# Substitutions in an antibody Fv against Drosophila RPAC2

The target was DNA-directed RNA polymerases I and III subunit RPAC2, from Drosophila melanogaster.

Target sequence: MGALAELAGDEKNGEGSRTFVFTNEGHTLGNALKTIIARYPEVDFCGYTIPHPTEQKLHFRIQSRRDRAIDILKRGLEDLEGLCDHTIVTFEKEMAEFNAMKVEN

Starting Fv, with heavy (HC) and light (LC) chains each numbered sequentially: VH: EVQLVQSGAEVKKPGESLKISCKGSGYSLTYNYIGWVRQMPGKGLEWMGIIFLLSSRIRYSPSFQGQVTISADKSITTAYLQWSSLKASDTAMYYCARREVYDDVKTFDLWGQGTLVTVSS VL: DIVMTQTPLSSPVTLGQPASISCRSSQSLYYFFFPFALSWLQQRPGQPPRLLIYEVSNRYSGVPDRFSGSGAGTDFTLKISRVEAEDVGVYYCMQNSVRSATFGGGTKVEIK

Co-folded model of the target and the binder:
């Protein structure tokens, strides 16, 4: 489980804009989460960088007109969890149907 | 007919333990989230927490974290809500509700009949 | 946590007249994987809640077409075009994420 932090200094610019730092995360989380959050209507900007690839730290930026960036991040992570749950259930249902057909044959 | 069936009404004294259940009738809850909802007498609905039966992953509402235990028995596809030491303020109606992971509705569309828990000295 | 603020608290209505219930969320309710996680529940006296409207505006199976939902962002409305005696009860808006939910405070619809 990676650690999550906020970059210092952001708190002076309102709650709608923040950069979050994920430890031990990279392009997999960054790209998936960016794809999800960038589609939210209230989000003006969402992007990520990996400033030092050897440190395995992900810098993830959210800028929003009205909602708190931390709430948007939480929603994005929950949305990603939902996608993963849907995917595993889809896979398990398809495998069960495939195996049931093989048993009957 | 698909239904959620909850265990029957309970009358308890403060300090006693209690475990109530929620199970699908004619339907397996394996790919479902099961949420628990409290309704105190004359009051609105309060979200308590949820379990995903496939993974047994649990999320509690902050107000109920540490106050109750949510669990499941996957072998009989039954969800549980449990108190180690009941208080009079736990007197309420308790509902379970389900949401299928793969369903188009994507919300809690089936509700149990409720379990009335009365805690009095 | 998302706060759902529901108005009015009570809505006494003459039979056959419309009723309108408002619900406001503390933050936007858009999700990538399931859009508009905003629902309306009905609880008749002495009964468990039942789903009326999901995804803002879709009527659940068996719900009469006099019930309609609308809204976007943070502001949502349930309308009953012509209130019937069987519509007496408490109505709740509900938002849910993948593993959490919150309810509005409820609106009691009653016949005056």
């Amino acid at each position: 489980m990676g650690a999550l932090a906020e970059l210092a200094g952001d708190e002076k610019n309102g709650e709608g804009s923040r950069t979050f730092v994920f430890t031990n995360e990279g392009h997999t989380l960054g790209n998936a989460l960016k794809t999800i959050i960038a589609r939210y209507p209230e989000v003006d900007f969402c992007g990520y960088t990996i400033p030092h690839p050897t440190e395995q730290k992900l810098h993830f930026r959210i800028q929003s007109r009205r909602d708190r960036a931390i709430d948007i991040l939480k929603r994005g992570l929950e949305d990603l969890e939902g996608l993963c749950d849907h995917t595993i259930v889809t896979f398990e249902k398809e495998m069960a149907e495939f195996n049931a057909m093989k048993v009957e044959n | 007919e698909v239904q959620l069936v909850q265990s029957g009404a309970e009358v308890k004294k403060p300090g006693e333990s209690l475990k109530i259940s929620c199970k699908g009738s004619g339907y397996s809850l394996t790919y479902n989230y099961i949420g628990w909802v409290r309704q105190m007498p004359g009051k609105g609905l309060e979200w308590m927490g949820i379990i995903f039966l496939l993974s047994s992953r649990i999320r509690y509402s902050p107000s109920f974290q540490g106050q109750v235990t949510i669990s499941a028995d996957k072998s009989i596809t039954t969800a549980y809500l449990q108190w180690s030491s009941l208080k009079a303020s736990d007197t309420a109606m308790y509902y379970c509700a389900r949401r299928e992971v793969y369903d188009d509705v994507k919300t809690f569309d089936l509700w149990g009949q409720g379990t009335l828990v009365t805690v009095s000295s | 946590d998302i706060v759902m603020t529901q108005t009015p608290l009570s809505s006494p209505v003459t039979l056959g007249q419309p009723a309108s219930i408002s619900c406001r969320s503390s933050q936007s309710l858009y999700y990538f994987f399931f859009p508009f996680a905003l629902s309306w529940l009905q609880q008749r006296p002495g009964q468990p809640p039942r789903l009326l409207i999901y995804e803002v505006s879709n009527r659940y199976s068996g719900v009469p077409d006099r019930f309609s939902g609308s809204g976007a962002g943070t502001d949502f409305t349930l309308k009953i075009s012509r209130v019937e005696a069987e519509d007496v009860g408490v109505y709740y808006c509900m938002q849910n994420s993948v593993r959490s939910a919150t309810f509005g405070g409820g609106t009691k619809v009653e016949i005056k």

All structures and binding effects described here were computed, not measured.

## CDR-H2 against the target helix

Upon HC Phe52Tyr, the complex was predicted to form far less readily than with the starting design, the initial baseline. The phenylalanine had rested on target Asp85 and Val89, whereas the variant could not be placed reliably. Perhaps the site could not accommodate an added hydroxyl.

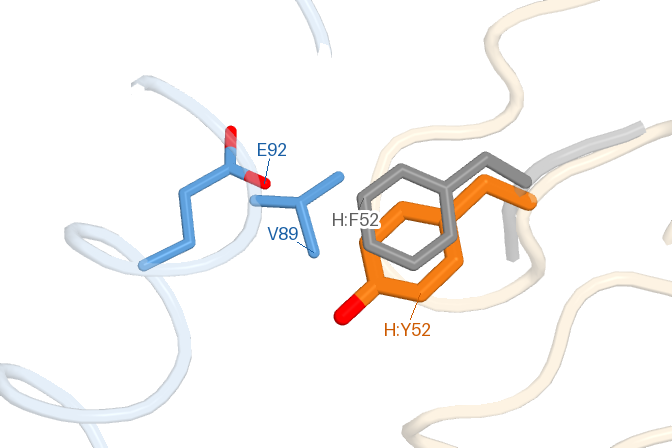
HC Phe52Tyr near target Val89 and Glu92, with the old binder overlaid on the new pose (old side chain gray, new orange, target residues blue). Each close-up shows one of several predicted models, with close polar atoms joined by dashes; the text counts only contacts that most of the models share.

## CDR-L1 and the target loop around Pro41

The complex bearing LC Tyr30Met was predicted to be no tighter or looser than the baseline. Methionine kept both the packing on target Pro41 and the backbone hydrogen bond to Arg75, suggesting that neither required a ring.

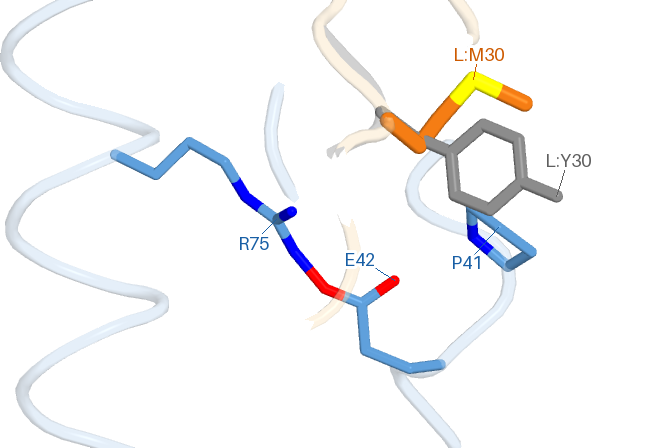
LC Tyr30Met beside target Pro41, Glu42 and Arg75.

When LC Tyr30Trp was introduced, predicted binding was essentially unchanged. The larger indole reached target Tyr40 as well as Pro41, but LC Ser28 lost its hydrogen bonds to target Asp67, possibly offsetting the gain.

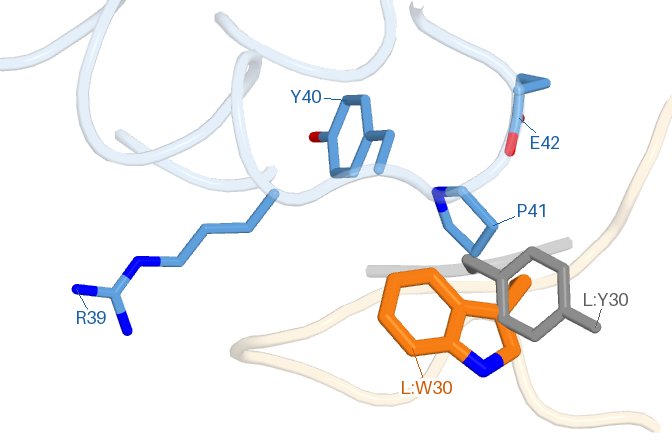
LC Tyr30Trp beside target Arg39, Tyr40, Pro41 and Glu42.

Grafting LC Phe32Asn onto the baseline left its modelled grip about the same. Phenylalanine had lain against target Ile36 and Arg39, its backbone bonded to Asp79. Asparagine instead hydrogen-bonded to the Ile36 backbone and touched Tyr40, apparently an even trade.

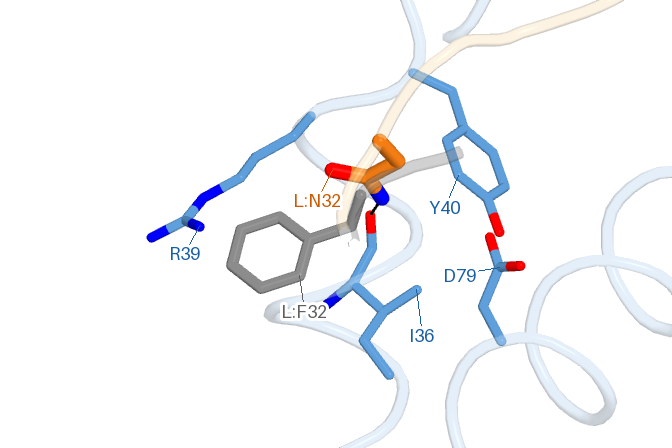
LC Phe32Asn among target Ile36, Arg39, Tyr40 and Asp79.

## The CDR3 loops and their neighbours along the acidic helix

HC Asp109Ser + LC Leu29Arg + LC Val98Pro kept predicted affinity level. HC position 109 stayed clear of the target, the arginine gained a salt bridge to target Glu78, and proline added Glu78 to valine's Gly82 contact. Meanwhile HC Arg57 and Arg59 lost their bridges to target Asp85 and Glu78.

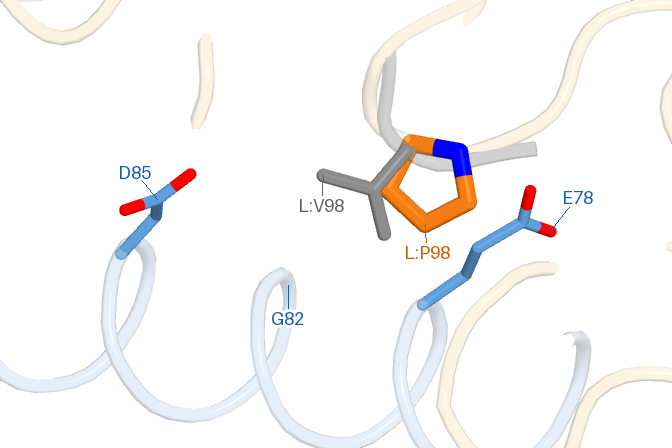
LC Val98Pro against target Glu78, Gly82 and Asp85.

Upon HC Val101Pro + LC Val98Pro, the complex was expected to form less readily. HC Val101 had covered target Asp85, His86 and Val89; proline kept only Val89, while LC Pro98 still met target Gly82. The pose shifted and HC Tyr31 and Phe52 lost packing, a plausible cause that could not be pinned on either proline alone.

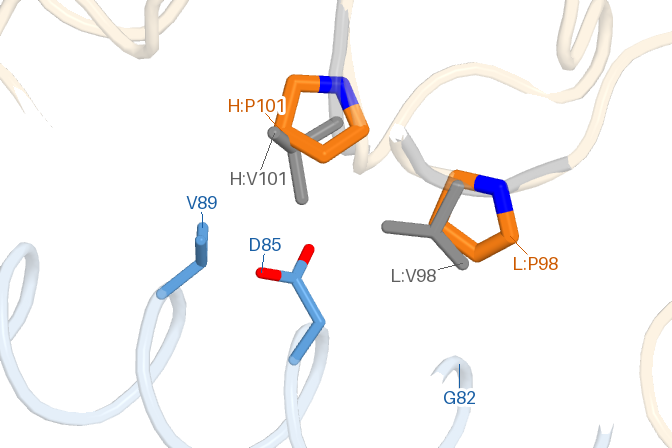
HC Val101Pro + LC Val98Pro near target Gly82, Asp85 and Val89, with the old binder overlaid on the new pose.

With LC Arg99His, the modelled complex was about as tight as the baseline. Histidine stayed against target Glu81 and replaced the salt bridge with a hydrogen bond, so a full positive charge seemed unnecessary.

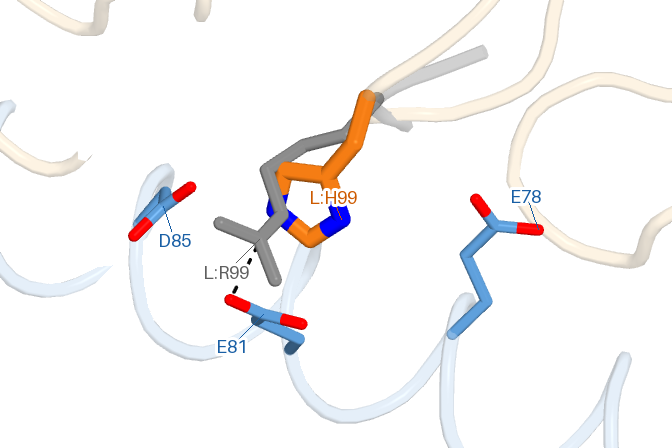
LC Arg99His near target Glu78, Glu81 and Asp85.

Introducing HC Tyr102His + LC Tyr31Glu + LC Phe32Gln made little difference to computed binding. Histidine added hydrogen bonds to target Thr90 and the His86 backbone, residues that tyrosine had only leaned on. Glutamate gave up target Arg75 and Asp79 and merely grazed Pro41, while glutamine exchanged Ile36 and Arg39 for Tyr40 and hydrogen-bonded to Asp79. Gains and losses may have cancelled.

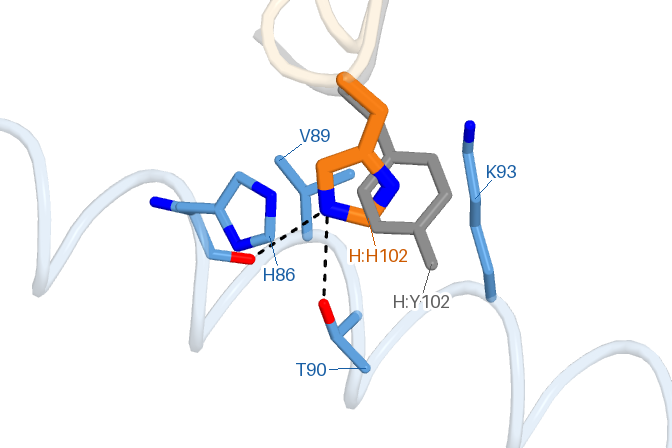
HC Tyr102His beside target His86, Val89, Thr90 and Lys93.

Grafting on HC Leu54Tyr + LC Val98Pro + LC Arg99His slightly improved the predicted grip, and this variant became the baseline. Leucine had only touched target Glu92; tyrosine hydrogen-bonded to it and also covered Ile88. Proline added target Glu78, and histidine bonded to Glu81 and Asp85. Tyrosine's ring and hydroxyl plausibly suited a patch that was part greasy and part acidic, but the trial did not isolate its contribution.

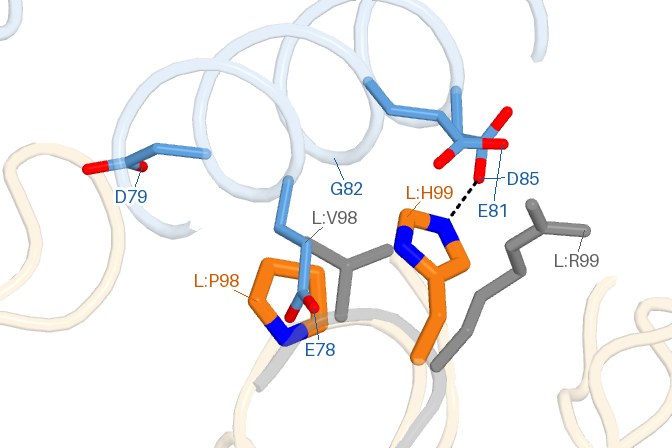
LC Arg99His + LC Val98Pro along target Glu78, Asp79, Glu81, Gly82 and Asp85.

HC Val101Pro left the predicted affinity of this baseline about where it was. The side chain kept target Val89 and swapped His86 for Asp85. Since LC Pro98 was already present, the earlier penalty for this proline pair apparently depended on the surrounding residues.

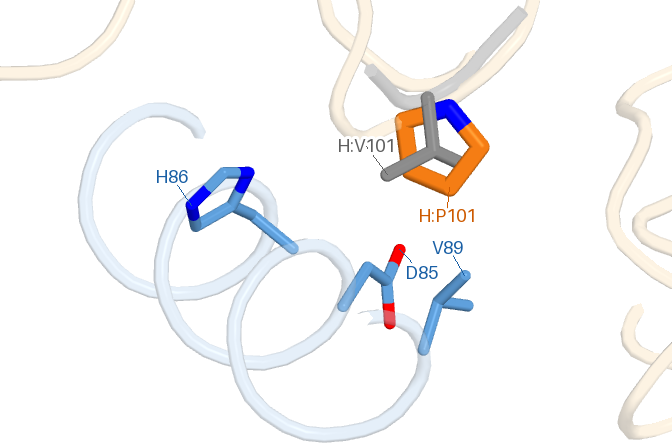
HC Val101Pro against target Asp85, His86 and Val89.

Upon HC Tyr102Ala, the complex was predicted to form slightly more readily, and the substitution was kept. Tyrosine had spanned target His86, Val89, Thr90 and Lys93, whereas alanine touched only His86. Removing the ring may have freed Lys93 for its new salt bridge with HC Glu100.

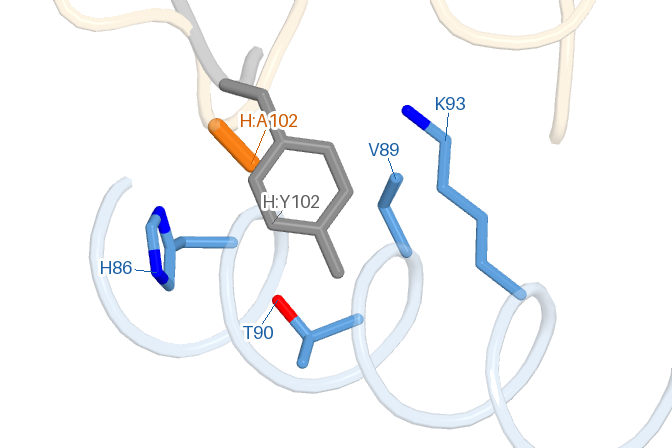
HC Tyr102Ala beside target His86, Val89, Thr90 and Lys93.

The complex bearing HC Ser55Asp + HC Val101Pro + LC Phe33Tyr was computed to be much like the new baseline. Proline's backbone and the tyrosine each gained a hydrogen bond to target His86. The aspartate, replacing an unengaged serine, sat near target Asp85, where charge repulsion may have eaten up any benefit.

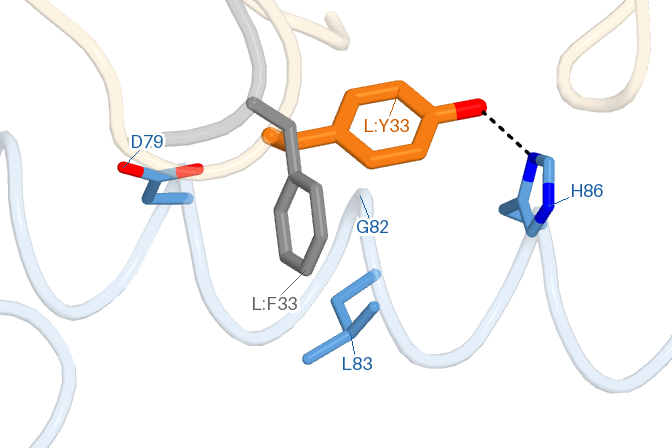
LC Phe33Tyr among target Asp79, Gly82, Leu83 and His86.

When HC Glu100Asp was introduced, predicted binding hardly moved. The shorter acid still formed the salt bridge to target Lys93, whose flexible side chain could presumably make up the distance.

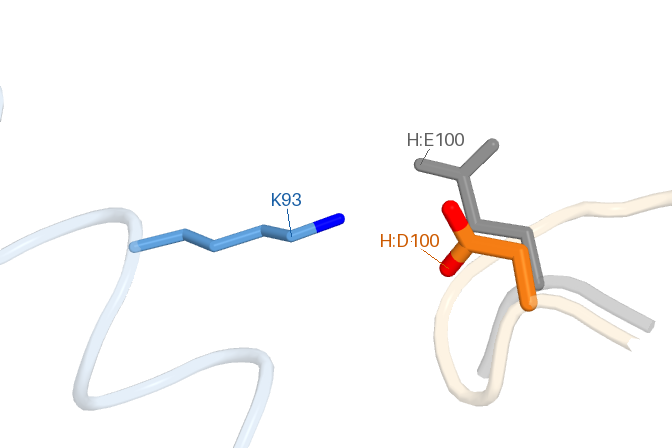
HC Glu100Asp with target Lys93.

Adding HC Asn32Asp + HC Val101Pro left the modelled grip essentially unchanged. Neither residue at HC position 32 engaged the target steadily. Proline preserved valine's packing on target Asp85 and Val89 and added a backbone hydrogen bond to His86, while HC Ala102 traded target His86 for Val89.

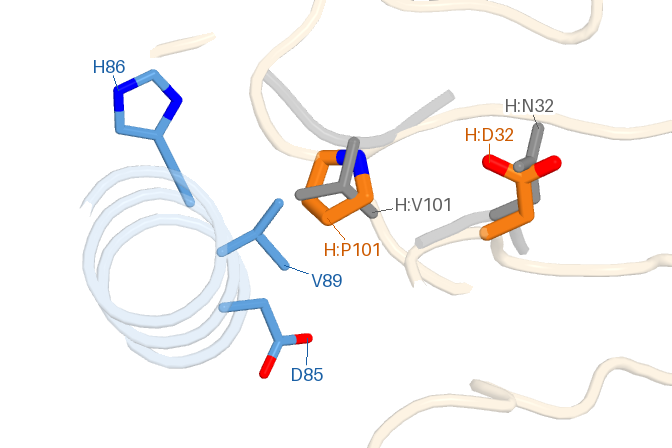
HC Val101Pro + HC Asn32Asp with target Asp85, His86 and Val89.

## CDR-L1 across the target helices, and the surrounding loops

HC Glu100Asp + HC Val101Pro + LC Tyr30Phe held predicted affinity steady. The HC substitutions repeated their contacts from the preceding trials. Phenylalanine lost target Tyr40 but retained Pro41 and the backbone bond to Arg75, as methionine and tryptophan had.

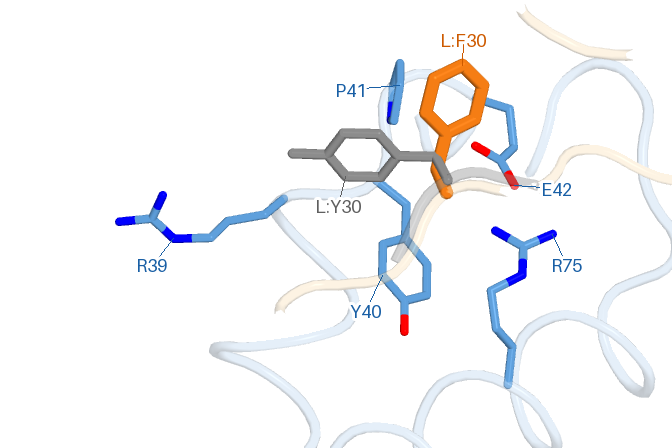
LC Tyr30Phe beside target Arg39, Tyr40, Pro41, Glu42 and Arg75.

Upon LC Phe32Tyr + LC His99Asn, the complex was expected to form about as readily as before. Tyrosine kept phenylalanine's contacts and added a hydrogen bond to target Arg39. Asparagine bonded to target Glu81 in place of histidine's bond to Asp85. Elsewhere HC Phe52 lost target Val89, perhaps countering the gain.

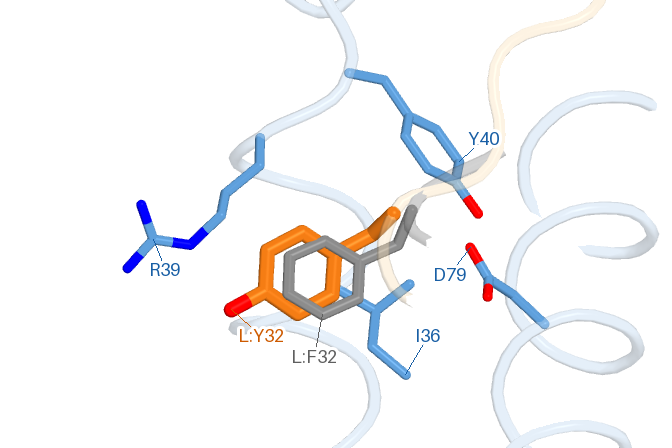
LC Phe32Tyr among target Ile36, Arg39, Tyr40 and Asp79.

The complex bearing HC Asn32Asp + LC Leu29Arg + LC Phe36Asn was predicted to differ little from the baseline. None of the old residues had made steady contact, and among the new ones only arginine did, lying against the likewise positive target Arg75. Neither that pairing nor the loss of the bridge from HC Glu100 to target Lys93 brought an evident net cost.

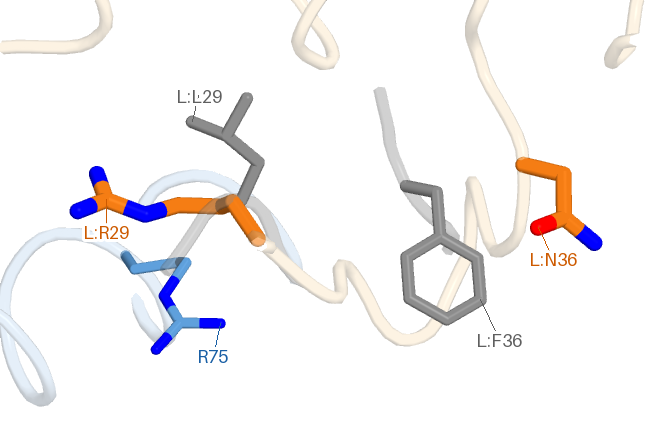
LC Leu29Arg + LC Phe36Asn with target Arg75.

When HC Leu53Pro + LC Phe33Pro was introduced, predicted binding improved, and both substitutions were kept. HC position 53 made no lasting contact before or after, and LC Pro33 gave up phenylalanine's packing on target Leu83 and its backbone bond to Asp79. LC Tyr30 gained target Asp67, but other contacts disappeared, so the contacts did not explain the result. One or both prolines may have stiffened a loop in a useful shape.

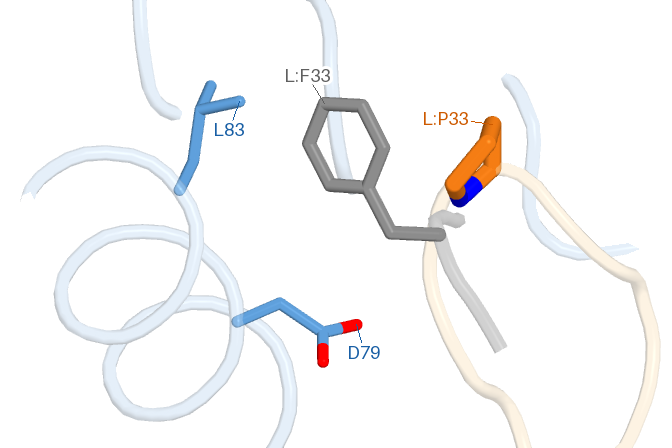
LC Phe33Pro near target Asp79 and Leu83.

## The whole interface

The best design carried HC Leu53Pro + HC Leu54Tyr + HC Tyr102Ala + LC Phe33Pro + LC Val98Pro + LC Arg99His. It was predicted to bind far better than the start, with moderate confidence in the modelled interface.

Final sequence: VH: EVQLVQSGAEVKKPGESLKISCKGSGYSLTYNYIGWVRQMPGKGLEWMGIIFPYSSRIRYSPSFQGQVTISADKSITTAYLQWSSLKASDTAMYYCARREVADDVKTFDLWGQGTLVTVSS VL: DIVMTQTPLSSPVTLGQPASISCRSSQSLYYFPFPFALSWLQQRPGQPPRLLIYEVSNRYSGVPDRFSGSGAGTDFTLKISRVEAEDVGVYYCMQNSPHSATFGGGTKVEIK

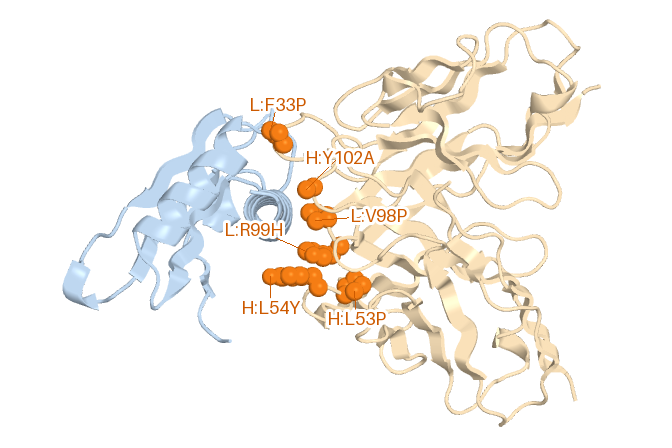
The final complex, with the target pale blue, the binder pale orange and side chains that differ from the start as orange spheres.

The predictions favored a binder that covered the target helix from Glu78 to Lys93 with a mixture of rings and hydrogen-bond donors. HC Tyr31, Phe52 and Tyr54 lay over the patch around target Ile88, Val89 and Glu92. HC Tyr33, Arg57 and Arg59 met target Glu81 and Asp85, as did LC position 99, where a polar side chain seemed sufficient. Compact residues suited HC positions 101 and 102 and LC position 98.

In CDR-L1, position 30 accepted various large side chains against target Pro41, and position 32 tolerated rings or amides near target Ile36 and Tyr40. Backbone bonds tied this loop to target Asp67, Arg75 and Asp79. Prolines at HC 53 and LC 33 were favored as a pair, although neither engaged the target steadily.

The predictions argued against tyrosine at HC 52 and against combinations that pulled HC Tyr31 and Phe52 from their contacts. They gave little reward for simply adding a hydrogen bond or salt bridge, which often came with a loss elsewhere.